# Side-chain substitutions in a nanobody modelled against a HicA-family toxin

The target was a HicA-family toxin from Anaerococcus, the toxic component of a toxin-antitoxin system.

Target sequence: MTNDTIYGTIIAGGEKYLTKKDKLIKKMKTNPNNISPDEIEKVLEWEGFERRKSNAGSHKVFKRKSDGKVFNLVLARNPVKKYQVEDLLKILDGED

Starting nanobody sequence: EVQLVESGGGLVQAGGSLRLSCVASGITISNHYMAWYRQPPGNERDWVATIARRGTDYADSVKGRFTVSRDNAKNTLYLQMNSLEPEDTATYYCWDLNSQIWGQGTLVTVSS

Predicted structure:
């Protein structure tokens, strides 16, 4: 099987294993109202976002160097608002 | 040069309404994450409202009274403020995430 054929269906040894990232992305899709800021930050880190200085004290600001995409978290929100979860998912799918 | 210019502030009686505008130049703000903040006299700048690509959010103190919106054709962000209270008195600022630029502010005074 080629990489193009197998990425969505099998993992080493012919069994499916969900990475920690894949489990968290699945949670974001199935339970978007119950995602913590720490969970979002883990996904951001795994996707190559780096924290930037923010001049708005209520926000954490992140930028991905590979494509220049910017994302933020509102510090006062735990869990994060559903729209922030949806925005991140769209960035990951290449739709934003 | 990127600029954000707020307008629409003024003196209004408690219970009244105002609409603030934030006109952007040097950038196109469509689909940008943008926010309104306010600074009451002698206090820190506090978050008020946010508009993002797929949603809006409000500080608890203004929820149900304030509405943030955007007109992409005019490159303008709005804050509709209803049922104003004296504690809403502040200088109001707009902020853009992508540029991290602040406007210079517009003063709102709410009298009892």
């Amino acid at each position: 099987m080629t990489n193009d054929t197998i990425y969505g269906t099998i993992i080493a040894g012919g069994e499916k294993y969900l990475t920690k990232k894949d489990k968290l992305i699945k949670k974001m899709k199935t339970n978007p109202n119950n995602i913590s800021p720490d969970e979002i930050e883990k996904v951001l880190e795994w996707e190559g976002f780096e924290r930037r200085k923010s001049n708005a004290g209520s926000h954490k600001v992140f930028k991905r160097k590979s494509d220049g995409k910017v994302f933020n978290l509102v510090l006062a929100r735990n869990p994060v608002k559903k729209y922030q979860v949806e925005d991140l998912l769209k960035i990951l799918d290449g739709e934003d | 040069e990127v600029q954000l210019v707020e307008s629409g502030g003024g003196l209004v009686q408690a219970g009244g309404s105002l609409r603030l505008s934030c006109v952007a130049s040097g950038i196109t703000i469509s689909n940008h994450y943008m926010a309104w903040y306010r600074q009451p006299p002698g206090n820190e700048r506090d978050w008020v409202a946010t508009i993002a690509r797929r949603g809006t959010d409000y500080a608890d103190s203004v929820k149900g009274r304030f509405t943030v919106s955007r007109d992409n054709a005019k490159n303008t962000l709005y804050l509709q403020m209803n049922s104003l209270e004296p504690e809403d008195t502040a200088t109001y600022y707009c902020w853009d995430l992508n540029s991290q630029i602040w406007g210079q502010g517009t003063l709102v005074t709410v009298s009892s």

The site on the target comprised a loop from Arg52 to Ser58, a strand surface bearing His59, Val61, Val70, Asn72 and Val74, and a polar flank including Arg77, Lys81, Tyr83, Glu86, Asp87, Lys90 and Asp96. Numbering was sequential along each chain and followed no antibody scheme. Binding was never measured; all structures and outcomes were computed predictions.

## Trial 1: D57Y

Binder Asp57, in CDR2, formed salt bridges with target Arg77 and Lys81 and lay against Tyr83. With D57Y, predicted binding deteriorated sharply relative to the starting design. No reliable complex emerged, possibly because tyrosine removed the negative charge that complemented two basic residues.

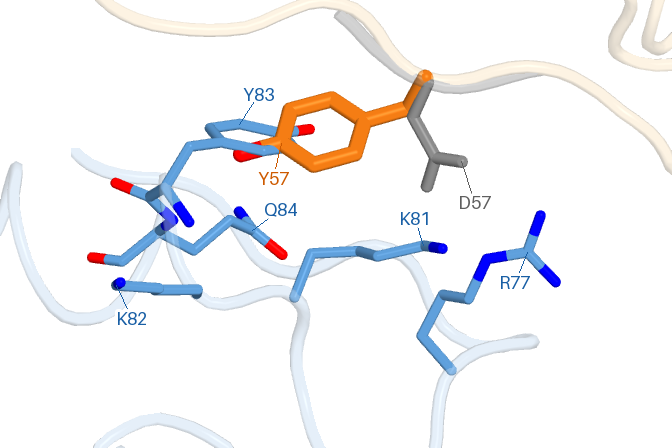
D57Y superimposed on the earlier pose near target Arg77, Lys81 and Tyr83, with the old side chain gray, the new one orange and target residues blue. Throughout, dashed lines are the polar contacts of just the one model drawn; a bond that most other predictions lack is treated as absent in the text.

## Trial 2: D57W

Tryptophan replaced the same aspartate facing target Arg77 and Lys81. For D57W, modelled binding was much lower. The binder again could not be placed with confidence, suggesting that aromatic surface was a poor substitute for a small acid here.

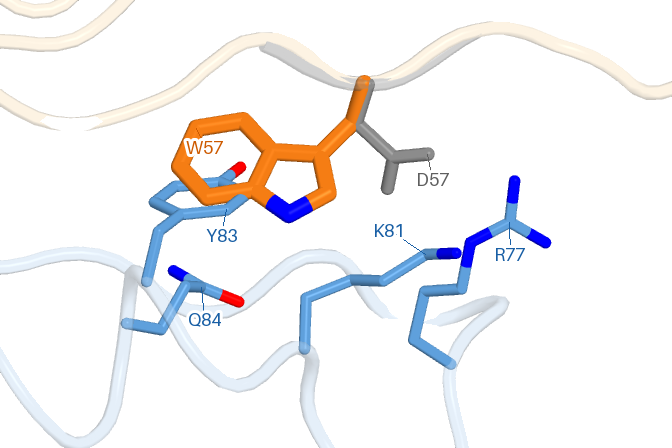
D57W superimposed on the earlier pose near target Arg77, Lys81 and Tyr83.

## Trial 3: R54K

Binder Arg54, in CDR2, contacted target Glu86, Asp87 and Lys90 and formed salt bridges with Asp87 and Asp96. Computationally, the R54K binder bound less favorably than the running best. Lysine made neither bridge and brought its charge close to target Lys90, while binder Asp57 lost its bridge to target Lys81. Arginine's longer reach and broad guanidinium group probably mattered beyond charge alone.

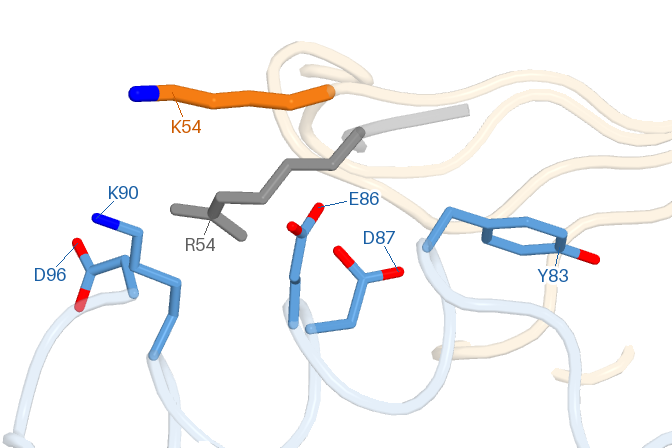
R54K with target Glu86, Asp87, Lys90 and Asp96.

## Trial 4: G55M

Binder Gly55, in CDR2, only grazed target Tyr83. G55M was predicted to reduce affinity greatly. The binding position became uncertain; a side chain may have crowded the interface or disfavored a loop conformation accessible to glycine.

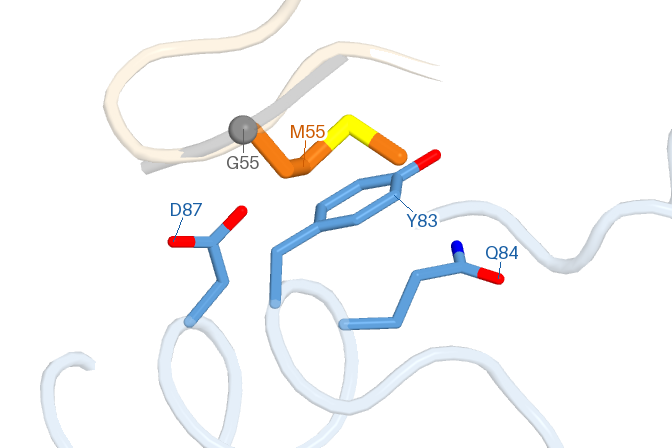
G55M superimposed on the earlier pose near target Tyr83, Gln84 and Asp87.

## Trial 5: T50Y

Binder Thr50, in CDR2, made marginal contact with target His59 and Tyr83. For predicted binding, T50Y was detrimental. Tyrosine rested against target His59, Asn72, Val74 and Tyr83 and hydrogen-bonded to Asn72, but binder Asp57 lost its salt bridge to target Lys81. The ring may have gained these contacts by displacing neighboring parts of the interface.

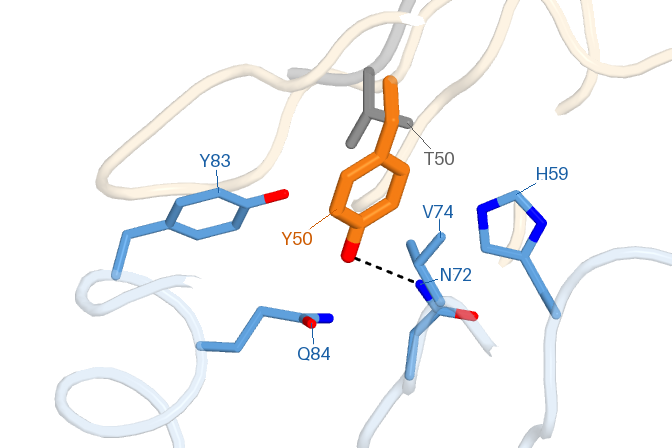
T50Y with target His59, Asn72, Val74 and Tyr83.

## Trial 6: T50S

Serine replaced the same threonine at the edge of target His59 and Tyr83. Relative to the running best, computed binding deteriorated severely with T50S, and no dependable pose was found. The sparse original contacts did not explain this, although the two substitutions together suggested a need for threonine's compact, branched shape.

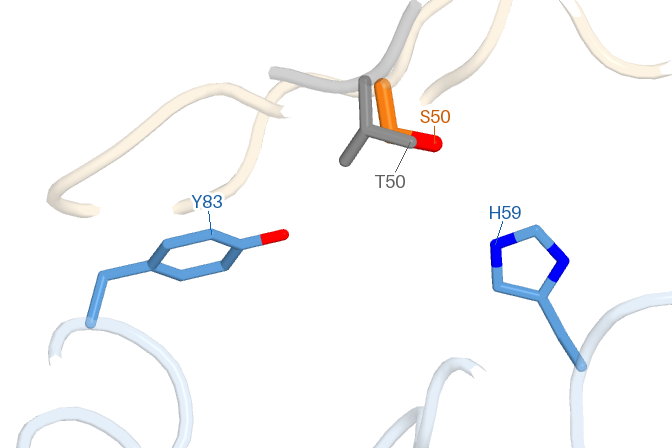
T50S superimposed on the earlier pose near target His59 and Tyr83.

## Trial 7: S99T

Binder Ser99, in CDR3, had no persistent contact with the target. For S99T, predicted binding was higher, and the variant replaced the starting design as the running best. Threonine made no lasting contact either, so the interface offered no explanation; an indirect effect on loop shape was possible.

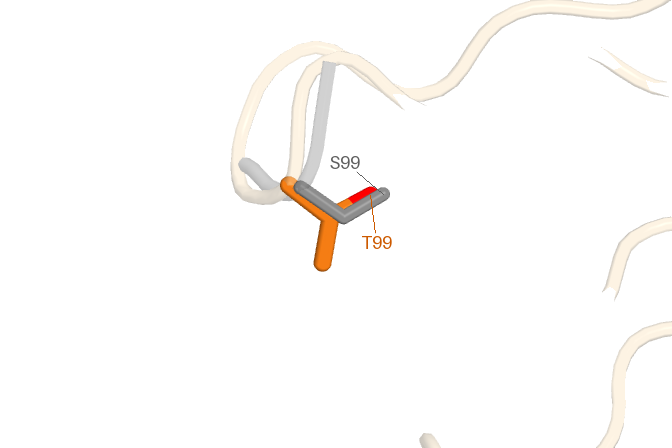
S99T, with no target residue close enough to be drawn.

## Trial 8: L97A

Binder Leu97, in CDR3, lay against target Val61, Val70, Phe71 and Asn72. Computationally, the L97A binder compared favorably with the running best and was carried forward as S99T/L97A. Alanine retained only the Asn72 contact. However, binder Trp47 reached target Ala76, binder Thr50 reached target Val74, and the backbone of binder Thr56 hydrogen-bonded to target Lys81. Binder Lys63 also no longer sat near that like-charged lysine. Removing bulk probably allowed better seating across the site.

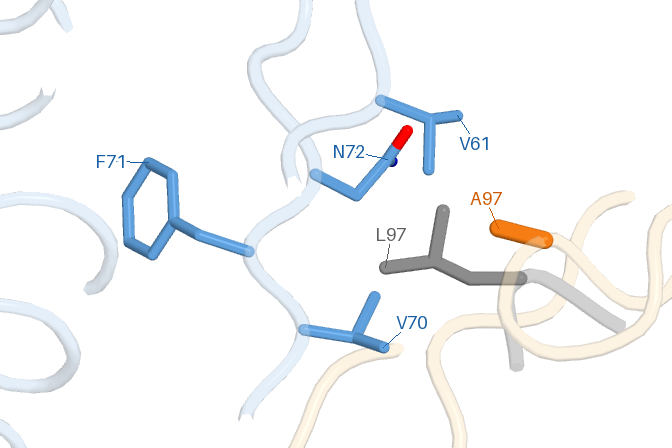
L97A with target Val61, Val70, Phe71 and Asn72.

## Trial 9: W95D

Binder Trp95, in CDR3, hydrogen-bonded to target Asn55 and covered Ala56, His59 and Val61. W95D was a strongly affinity-reducing change in the model. Aspartate kept a bond to Asn55 but lost the other contacts, and binder Tyr37 disengaged from target Gly57 and His59. A new bond from binder Gln100 to target Arg52 did not compensate, suggesting that the large indole surface was important.

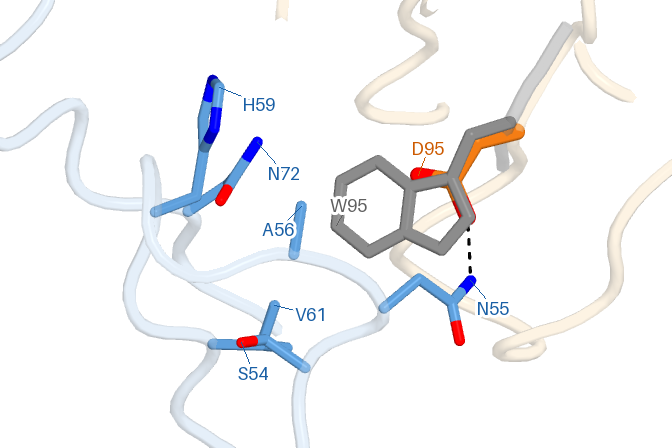
W95D with target Asn55, Ala56, His59 and Val61.

## Trial 10: W95M

Methionine replaced the same tryptophan beside target Asn55, Ala56, His59 and Val61. As far as modelled binding went, W95M was detrimental. Methionine only brushed Ala56 and His59 and made no bond to Asn55. Binder Tyr33 shifted from target Val70 and Phe71 toward Val74, Tyr83 and Gln84. Tryptophan apparently combined a broad surface and a hydrogen-bond donor in a way neither replacement could.

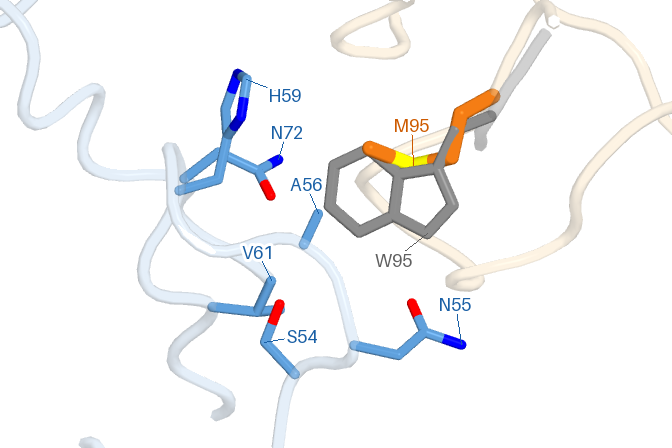
W95M with target Asn55, Ala56, His59 and Val61.

## Trial 11: G55I

Isoleucine replaced binder Gly55, which lightly touched target Tyr83. With G55I, predicted binding deteriorated steeply against the running best. Isoleucine made fuller contact with Tyr83, but binder Trp47 left target Ser58 and Ala76, and binder Arg53 switched its salt bridge from target Asp96 to Asp87. As with methionine, the added side chain probably disturbed how CDR2 sat.

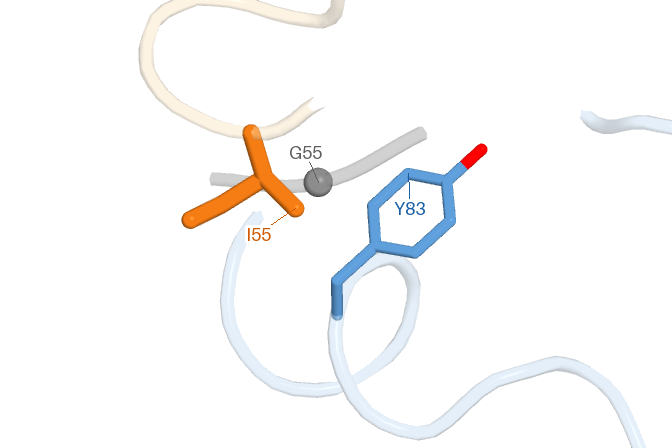
G55I with target Tyr83.

## Trial 12: A52T

Binder Ala52, in CDR2, rested against target Tyr83. For A52T, computed binding was lower. Threonine kept that contact and added a hydrogen bond to target Asp87, but the backbone bond from binder Thr56 to target Lys81 disappeared. Even modest extra bulk may have shifted the loop.

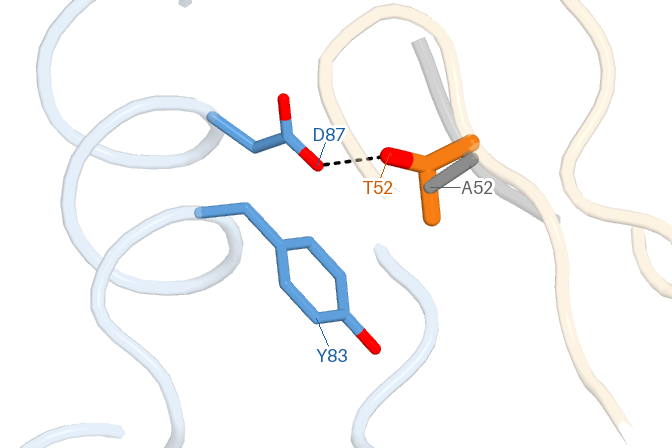
A52T with target Tyr83 and Asp87.

## Trial 13: Y33R

Binder Tyr33, in CDR1, lay across target Val70, Phe71 and Asn72. Computationally, the Y33R binder bound far less favorably than the running best. No well-defined complex resulted, perhaps because a long, charged side chain was poorly accommodated against this uncharged patch.

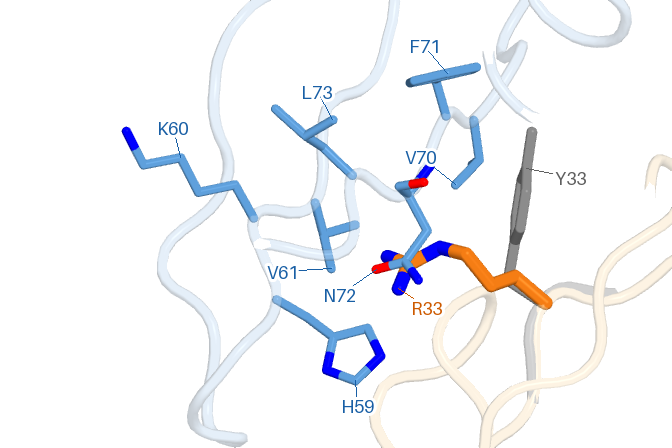
Y33R superimposed on the earlier pose near target Val70, Phe71 and Asn72.

## Trial 14: D57W

D57W was tested again, now in S99T/L97A, where binder Asp57 contacted target Arg77 and Lys81 and formed a salt bridge with Arg77. The substitution was predicted to reduce affinity substantially. Tryptophan lay against target Val74 and Lys81 without the bridge. Binder Ala52 also lost target Tyr83, and binder Arg53 lost its bridge to target Asp96. Lost charge pairing and added bulk probably both contributed.

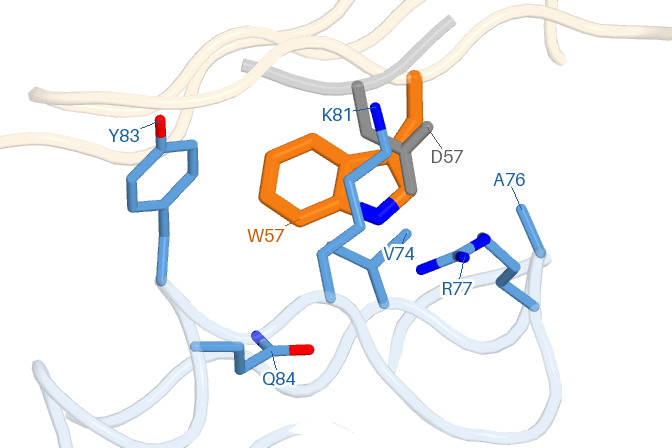
D57W with target Val74, Arg77, Lys81 and Tyr83.

## Trial 15: R54H

Histidine replaced binder Arg54, which bridged target Asp87 and Asp96 and touched Glu86 and Lys90. For expected binding, R54H was detrimental. Histidine contacted and hydrogen-bonded to Lys90 but bridged neither aspartate, and binder Thr56 lost its backbone bond to target Lys81. As with lysine, failure to engage the two acids was the likely cause.

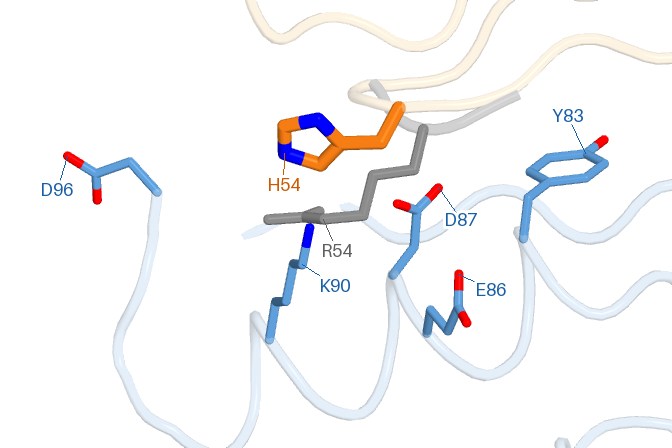
R54H with target Asp87, Lys90 and Asp96.

## Trial 16: Y33S

Serine replaced binder Tyr33 over target Val70, Phe71 and Asn72. Relative to the running best, predicted binding improved with Y33S, which was carried forward. Serine touched and hydrogen-bonded to Asn72. Binder Trp95 also reached target Asn72, and the backbone of binder Arg54 bonded to target Asp87. Taken with the arginine result, this suggested that a small polar residue let the surfaces fit more closely.

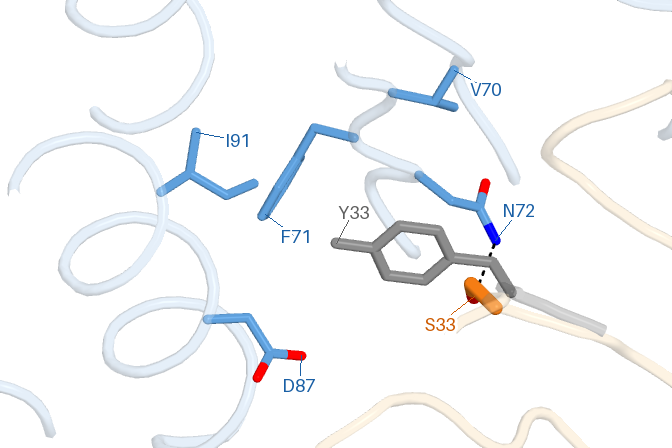
Y33S with target Val70, Phe71 and Asn72.

## Trial 17: Q100R

Binder Gln100, in CDR3, hydrogen-bonded to the backbone of target Lys53 and Asn55, bonded to Asn55 through its own backbone, and touched Asn55 and Val61. For Q100R, modelled binding was far lower, with no trustworthy pose. Arginine may have disrupted the amide's bonding geometry while bringing positive charge near target Arg52 and Lys53.

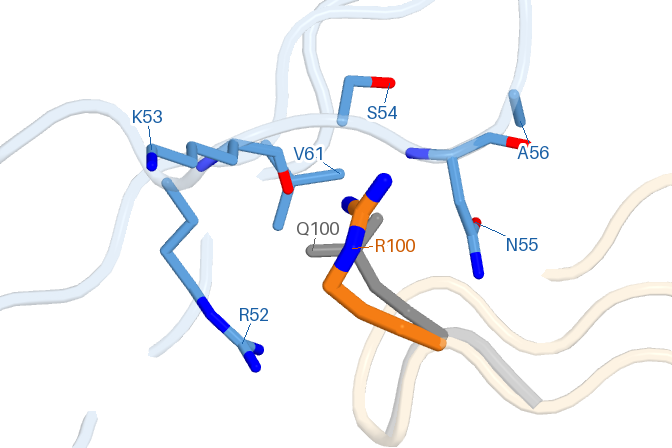
Q100R superimposed on the earlier pose near target Arg52, Lys53, Asn55 and Val61.

## Final design and target preferences

The best design overall was Y33S/L97A/S99T. Its modelled interface was confident, and it was predicted to bind far better than the starting nanobody.

Final sequence: EVQLVESGGGLVQAGGSLRLSCVASGITISNHSMAWYRQPPGNERDWVATIARRGTDYADSVKGRFTVSRDNAKNTLYLQMNSLEPEDTATYYCWDANTQIWGQGTLVTVSS

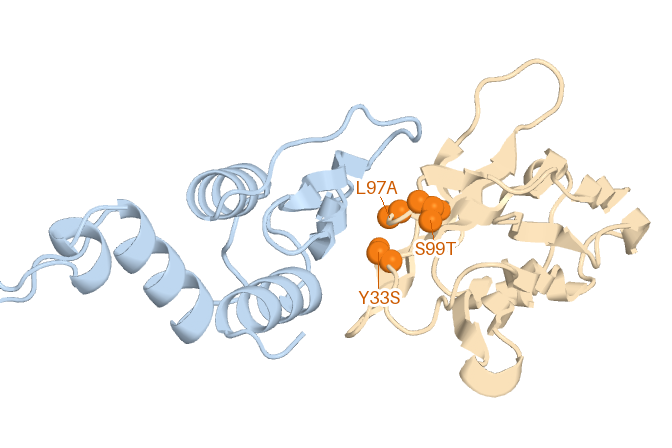
The final complex, with the target pale blue, the binder pale orange and the side chains that differ from the start as orange spheres.

On the target's charged flank, the predictions favored binder Arg54 against target Asp87 and Asp96, and binder Asp57 against target Arg77. At the target loop around Asn55, they favored the indole of binder Trp95 and the neutral amide of binder Gln100. Binder Tyr37, Trp47 and Trp102 added aromatic contacts, and binder Arg53 and Asp60 added salt bridges, although none of these five was varied.

Opposite target Asn72, the predictions favored small side chains, namely binder Ser33 and Ala97. They also favored keeping binder Thr50, Ala52 and Gly55, and placing threonine at position 99 outside the contact surface. They disfavored exchanging the charged anchors, shrinking binder Thr50 or Trp95, introducing arginine at binder positions 33 or 100, and adding bulk to CDR2, where new local contacts repeatedly came with losses elsewhere.